Researcher: A binder for this site has to satisfy charged arginines, exposed backbone and greasy side chains, all close together, and burying any polar group means stripping water from it. The target is a response regulator transcription factor from Gammaproteobacteria, possibly just one domain.

The target sequence: MDALTRREREILHLLRHQGCRQIATTLAISELTVRKHRANICSKLGLNSTTALIAHAIGLQPNTPAMEAGCL

The starting minibinder, 82 residues long: SSKRRLWKVFLEASRIIDIIIDIIKEKFPGISPETIQKLNKADDDFLEKGYSIILNNVNESVIYKALIEVIDKLIKIAKELQ

Predicted starting complex, target first:
């Protein structure tokens, strides 16, 4: 992904199975830094929520407006 | 599979939390950065629980219990803003 940095790609991959605290531990960085990376990834991918980003990472369909992935 | 169903329930619960946080921010547009951090922390804490629930392949009722607990926390934060 030309738009995502190497660290952003690592975090996007880890979001498939880890939350912010776990990712911070795995990468030996602060939780604040992980949240900043998530926000940047969301911006670069045109996603407007952490829920949308997680859906994207695990292969469910993201969208704006409203998440249609995981319809109940 | 049951894990895919757990993911769908988890993401729907997470979306409900997103909506509630958005409503709080809309109702209190001068909200402090400290309160925004409380809201973000409550959201992240729920996400951590959700990953653990899915990893351990637990049933969806545990996700609903976690969602109710987070909603209670969000209501308490909103009451402090009044």
């Amino acid at each position: 992904m030309d738009a995502l940095t190497r660290r952003e790609r690592e975090i996007l991959h880890l979001l498939r199975h880890q939350g912010c605290r776990q990712i911070a531990t795995t990468l030996a960085i602060s939780e604040l830094t992980v949240r900043k990376h998530r926000a940047n990834i969301c911006s670069k991918l045109g996603l407007n929520s952490t829920t949308a980003l997680i859906a994207h990472a695990i292969g469910l369909q993201p969208n704006t407006p409203a998440m249609e992935a995981g319809c109940l | 599979s049951s894990k895919r169903r757990l993911w769908k329930v988890f993401l729907e619960a997470s979306r409900i939390i997103d909506i509630i946080i958005d409503i709080i921010k809309e109702k209190f547009p001068g909200i402090s950065p400290e309160t925004i951090q409380k809201l973000n922390k409550a959201d992240d804490d729920f996400l951590e629980k959700g990953y653990s629930i899915i990893l351990n392949n637990v049933n969806e009722s545990v996700i609903y219990k976690a969602l109710i607990e987070v909603i209670d926390k969000l209501i308490k934060i909103a009451k402090e803003l009044q």

How do they meet?

Modeller: Every structure and binding effect here, however plausible, is computed rather than measured. On the binder's first helix, Trp7 rests on target Ile58, Leu11 covers target Thr51, Ile54, Ala55 and Leu60, and Ser14 and Asp18 hydrogen-bond to Thr51.

On its second helix, Asp44 pairs with target Arg35 and Arg38, Asp45 pairs with target Arg21, and Leu47 meets target Ile54. Binder Glu48 hydrogen-bonds to the target backbone at Cys20 and Arg21, and binder Tyr51 does so at Leu15 and Gln18.

Researcher: What comes of E12M with E48Q?

Modeller: Binding is expected to stay about the same, so the start remains the running best. Binder position 12 has no lasting contact either way. Gln48 trades the backbone bonds for a hydrogen bond to target Arg21 and contact with Gln22. Binder Asp44 loses its salt bridges while Asn40 engages target Arg35, so gains and losses may cancel.

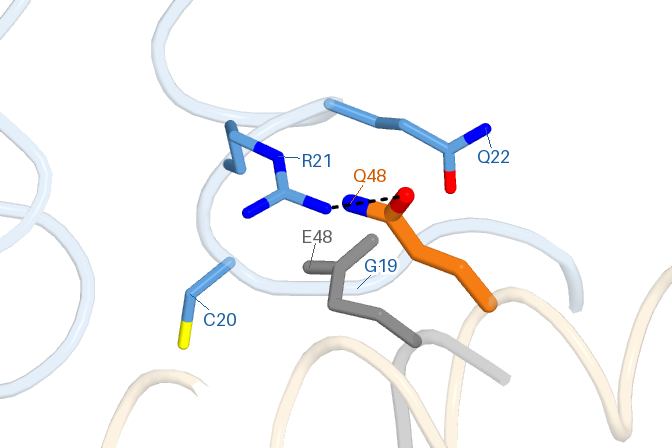
E48Q is shown near target Gly19, Cys20, Arg21 and Gln22, with the old side chain gray, the new one orange and target residues blue. Throughout, dashed lines are the polar contacts of just the one model drawn; the text follows the consensus of the predictions, so the two can differ.

Researcher: And R15A with E48D?

Modeller: That pair is expected to help, and becomes the running best. Binder position 15 only grazes target Thr51, before and after. Asp48 keeps the backbone bond to target Cys20 and forms a salt bridge with Arg21, while binder Tyr51 gains target Ile54 but loses its bond to Gln18. The shorter acid may seat the helix better, though neither swap is tested alone.

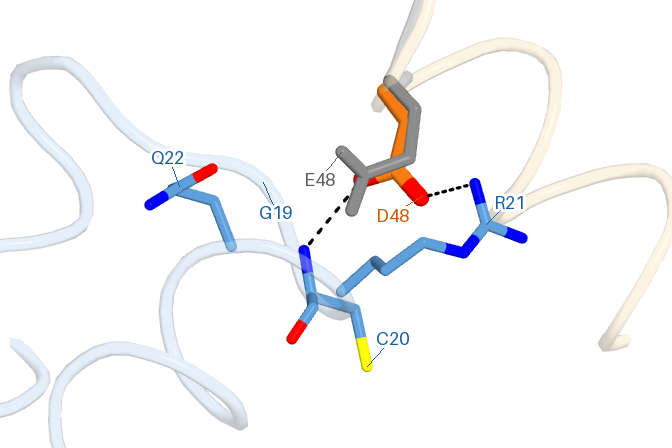
E48D is shown beside target Gly19, Cys20, Arg21 and Gln22.

Researcher: What does Y51F do?

Modeller: It is expected to hurt, and Tyr51 stays. Phenylalanine still lies against the target's loop from His17 to Gly19, but it has no hydroxyl to bond with the backbone of Leu15. That probably leaves a backbone group covered without a partner.

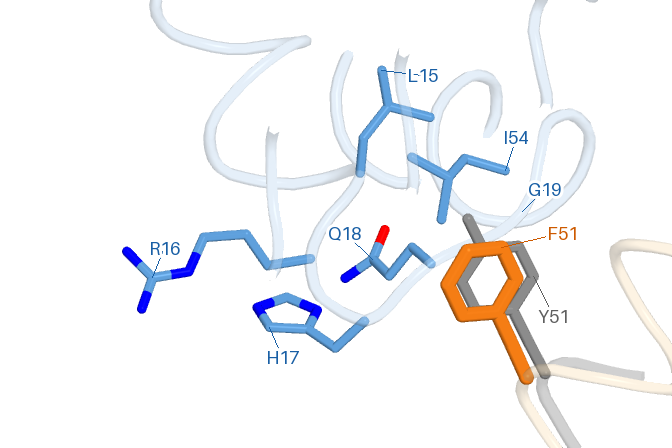
Y51F is shown with target Leu15 through Gly19 and Ile54.

Researcher: How about E12N, on the first helix?

Modeller: This swap is expected to help and is carried forward. Glu12 has no stable contact, and Asn12 merely brushes target Ala66 and Ala69. Such faint contacts don't explain the gain.

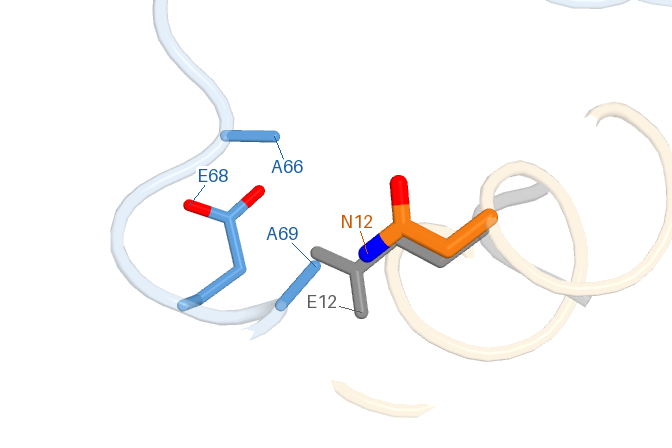
E12N is shown near target Ala66, Glu68 and Ala69.

Researcher: What of K8R together with L47Y?

Modeller: They are expected to hurt badly, so both are dropped. Binder Arg8 has less contact with target Leu60 than the lysine does. Tyr47 keeps target Ile54, reaches Thr50 and hydrogen-bonds to Thr51. The ring may be too bulky despite its added contacts, but the blame can't be divided.

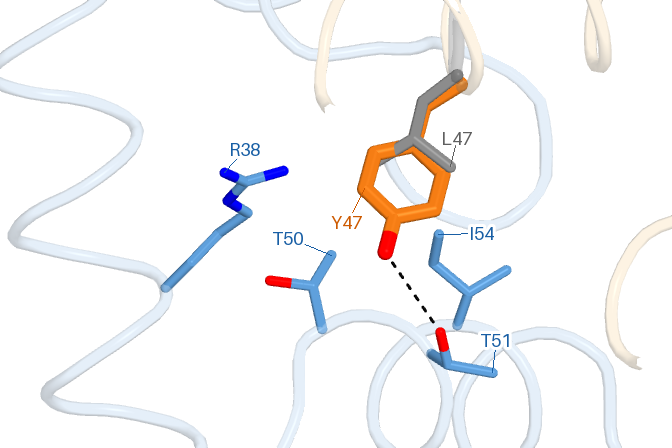
L47Y is shown among target Arg38, Thr50, Thr51 and Ile54.

Researcher: With Asn12 in the binder, how does Y51F fare?

Modeller: Here it is expected to hurt greatly, and is rejected. The ring touches the same target residues as tyrosine, which points to the missing hydrogen bond to Leu15 as the cause.

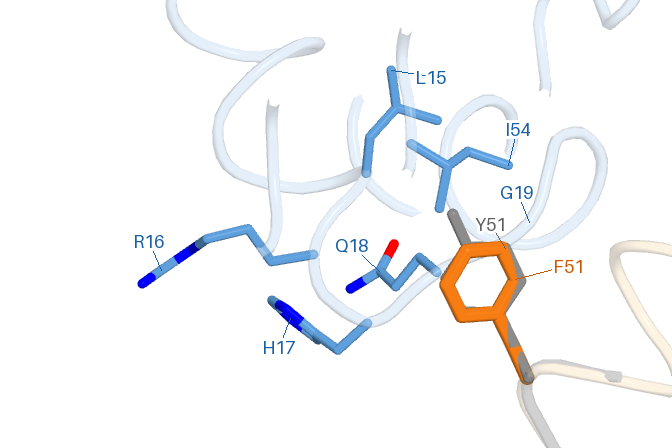
Target Leu15 through Gly19 and Ile54 are drawn around Y51F.

Researcher: What about Q37D and D45E, both on the second helix?

Modeller: Together they are expected to help, and this candidate becomes the running best. Binder position 37 goes from no regular contact to skimming target Arg35, while position 45 loses its salt bridge to target Arg21. Extra negative charge near Arg35 might contribute, but the contacts don't account well for the result, and neither swap is isolated.

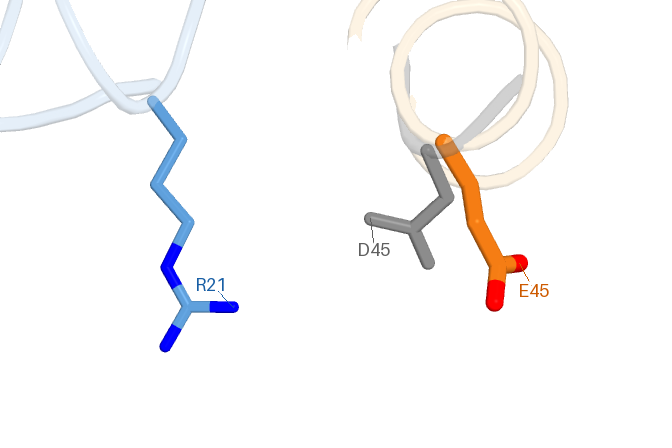
D45E is shown with target Arg21.

Researcher: And K3L with S14L?

Modeller: This candidate is expected to hurt binding severely and is set aside. Binder position 3 stays out of contact. Leu14 lies against target Thr50 and Thr51 but lacks serine's hydrogen bond to Thr51, which now bonds to the backbone of binder Ala15. Binder Asp44 also comes near the like-charged target Glu31, and binder Tyr51 loses target Ile54, suggesting an unfavorable shift in the pose.

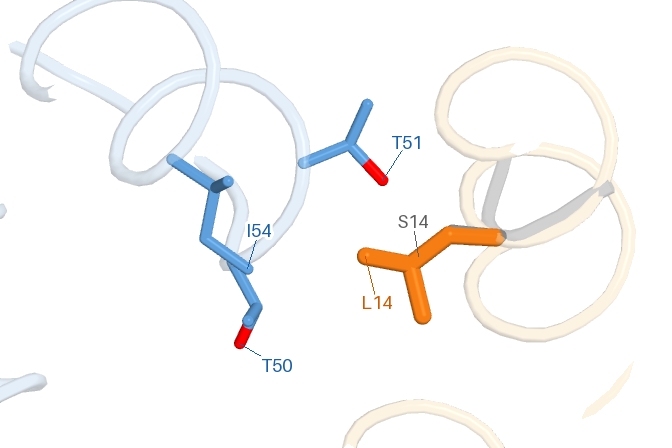
S14L is shown beside target Thr50, Thr51 and Ile54.

Researcher: Suppose D18E accompanies Y51F?

Modeller: The combination is expected to hurt a great deal, and neither is kept. Binder Glu18 retains the hydrogen bond to target Thr51 and also bonds to its backbone. Phe51 again forfeits the bond to target Leu15, which could be enough to explain the loss.

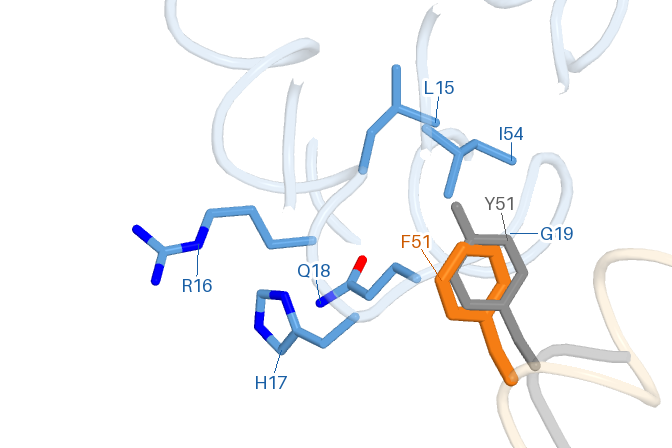
Y51F appears against target Leu15 through Gly19 and Ile54.

Researcher: What happens with Y51I?

Modeller: Isoleucine is expected to hurt sharply, so tyrosine remains. Ile51 touches target His17 and Gln18 but gives up Leu15, Gly19 and Ile54, and binder Asp48 loses its backbone bond to target Arg21. A short, branched side chain seems to supply neither the reach nor the polar tip.

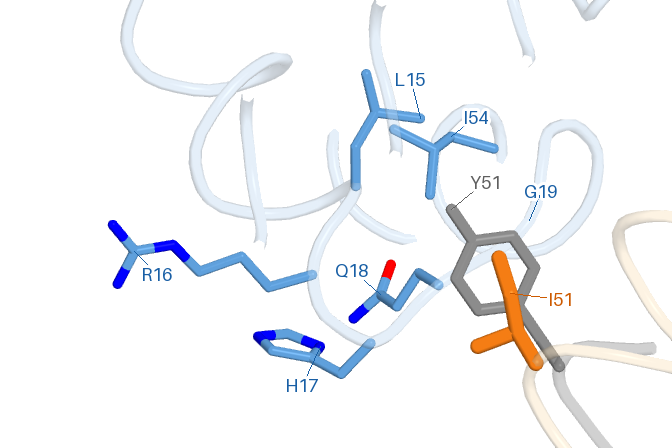
Y51I is shown with target Leu15 through Gly19 and Ile54.

Researcher: And Y51F alone, now that the binder carries Asp37 and Glu45?

Modeller: Once more it is expected to hurt heavily, and is discarded. The ring contacts survive and the bond to target Leu15 does not, so the hydroxyl appears to matter in this background too.

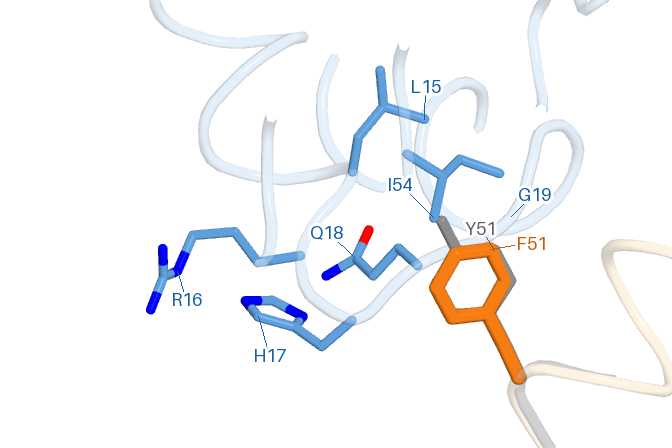
Y51F is drawn alongside target Leu15 through Gly19 and Ile54.

Researcher: How does S14L do when paired with L47I?

Modeller: Little change is expected, and the running best stands. Binder Ile47 meets target Ile54 as leucine does. Leu14 again loses the bond to target Thr51, and the backbone of binder Ala15 again supplies one. This time binder Tyr51 keeps Ile54, and no repulsion with target Glu31 appears. Leucine at 14 is evidently tolerable in some settings.

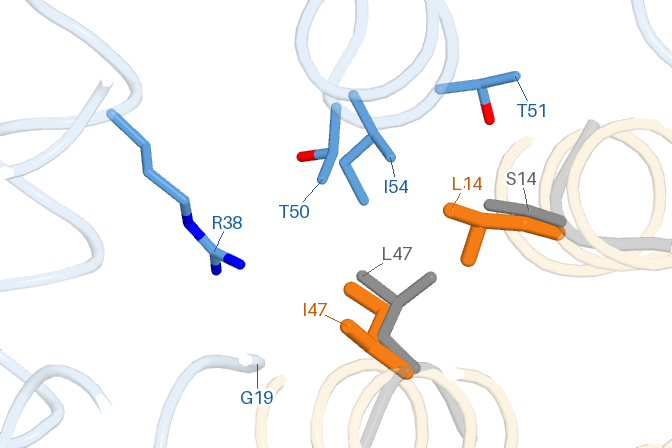
L47I and S14L are shown with target Gly19, Arg38, Thr50, Thr51 and Ile54.

Researcher: What about W7Q plus Y51F?

Modeller: Those swaps are expected to hurt and aren't adopted. Binder Gln7 hardly reaches target Ile58, where tryptophan rests, and Leu11 moves from target Thr51 to Leu60. Phe51 lacks the bond to target Leu15, the likely cost given how it behaves alone.

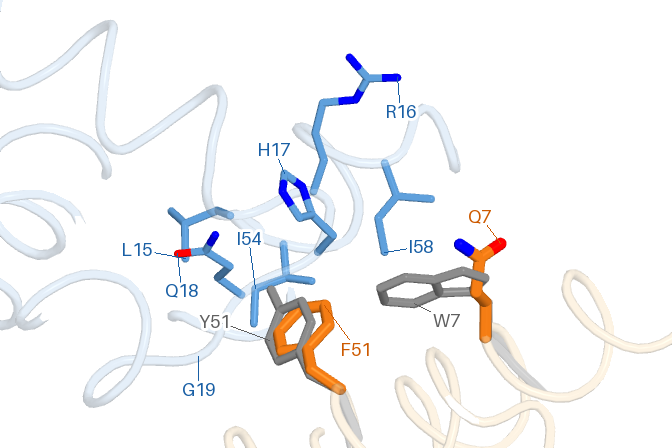
Y51F and W7Q are shown with target Leu15 through Gly19, Ile54 and Ile58.

Researcher: What does N40L do on the second helix?

Modeller: It is expected to hurt drastically, so Asn40 stays. The asparagine only lightly touches target Arg35, yet with leucine the binder can't be placed reliably. A greasy group may suit that charged neighborhood poorly, but there are no trustworthy contacts to confirm it.

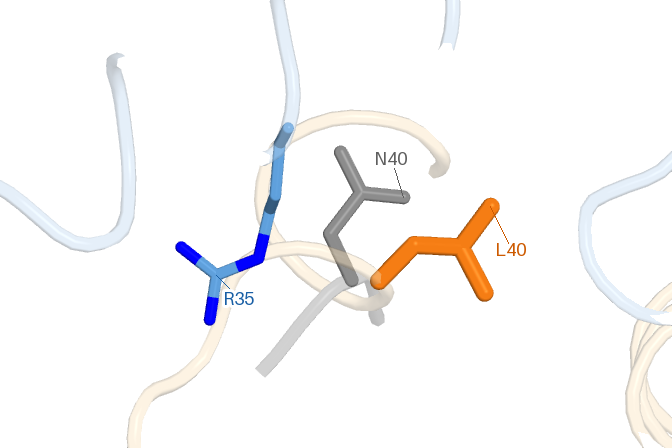
N40L is laid onto the earlier design's pose beside target Arg35.

Researcher: And W7Q with N59S?

Modeller: The expected effect is roughly neutral, leaving the running best unchanged. Binder position 59, in a loop, has no persistent contact either way. Gln7 just brushes target Ile58 and Leu60, while binder Leu11 picks up Leu60 and Ile19 picks up target Leu72, perhaps making up for the missing ring.

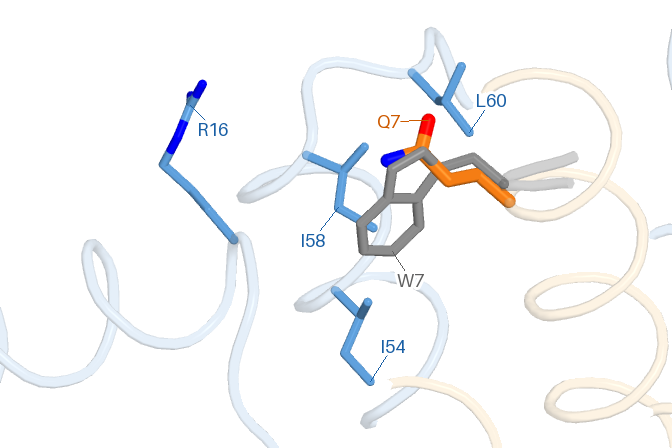
W7Q is shown near target Arg16, Ile54, Ile58 and Leu60.

Researcher: How about W7Y with D48Y?

Modeller: That candidate is expected to hurt binding severely and is not kept. Its docking is too uncertain to give new contacts. Binder Asp48 lies on target Gly19 and bonds to the backbone of Cys20 and Arg21, where a large ring plausibly won't fit, although replacing Trp7 at target Ile58 may contribute.

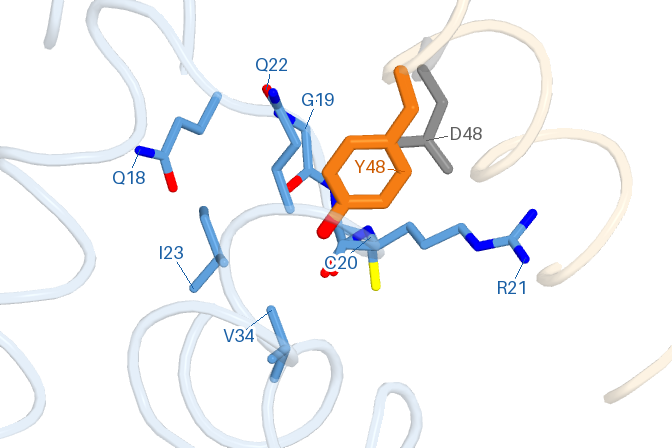
D48Y is laid onto the earlier design's pose among target Gln18 through Ile23 and Val34.

Researcher: Which design is best overall?

Modeller: The one carrying E12N, R15A, Q37D, D45E and E48D. It is predicted to be far better than the start, with a confidently modelled interface.

Its sequence: SSKRRLWKVFLNASAIIDIIIDIIKEKFPGISPETIDKLNKADDEFLDKGYSIILNNVNESVIYKALIEVIDKLIKIAKELQ

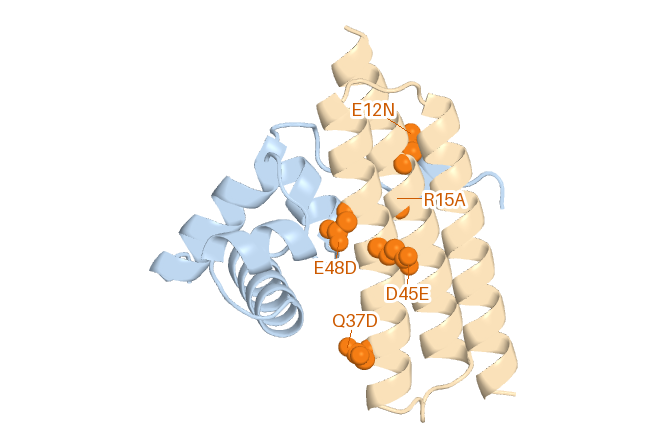
The whole final complex is shown with the target pale blue, the binder pale orange and the side chains that differ from the start as orange spheres.

Researcher: So what does this target want from a binder?

Modeller: The predictions most clearly favor tyrosine at binder position 51, with its ring against the target's loop and its hydroxyl on the Leu15 backbone. They also favor a short acid at 48, facing the backbone of target Cys20 and Arg21. Binder Asp44 pairs with target Arg35 and Arg38, Asp18 bonds to target Thr51, and Leu11 covers the patch around target Ile54, though none of these is varied.

An aliphatic side chain suits binder position 47. Trp7 and Ser14 contribute contacts but look replaceable in some combinations, and at the edge Asn12 is preferred to glutamate. The predictions argue against phenylalanine or isoleucine at 51 and leucine at 40, and, less certainly because the swaps come in pairs, against tyrosine at 47 or 48.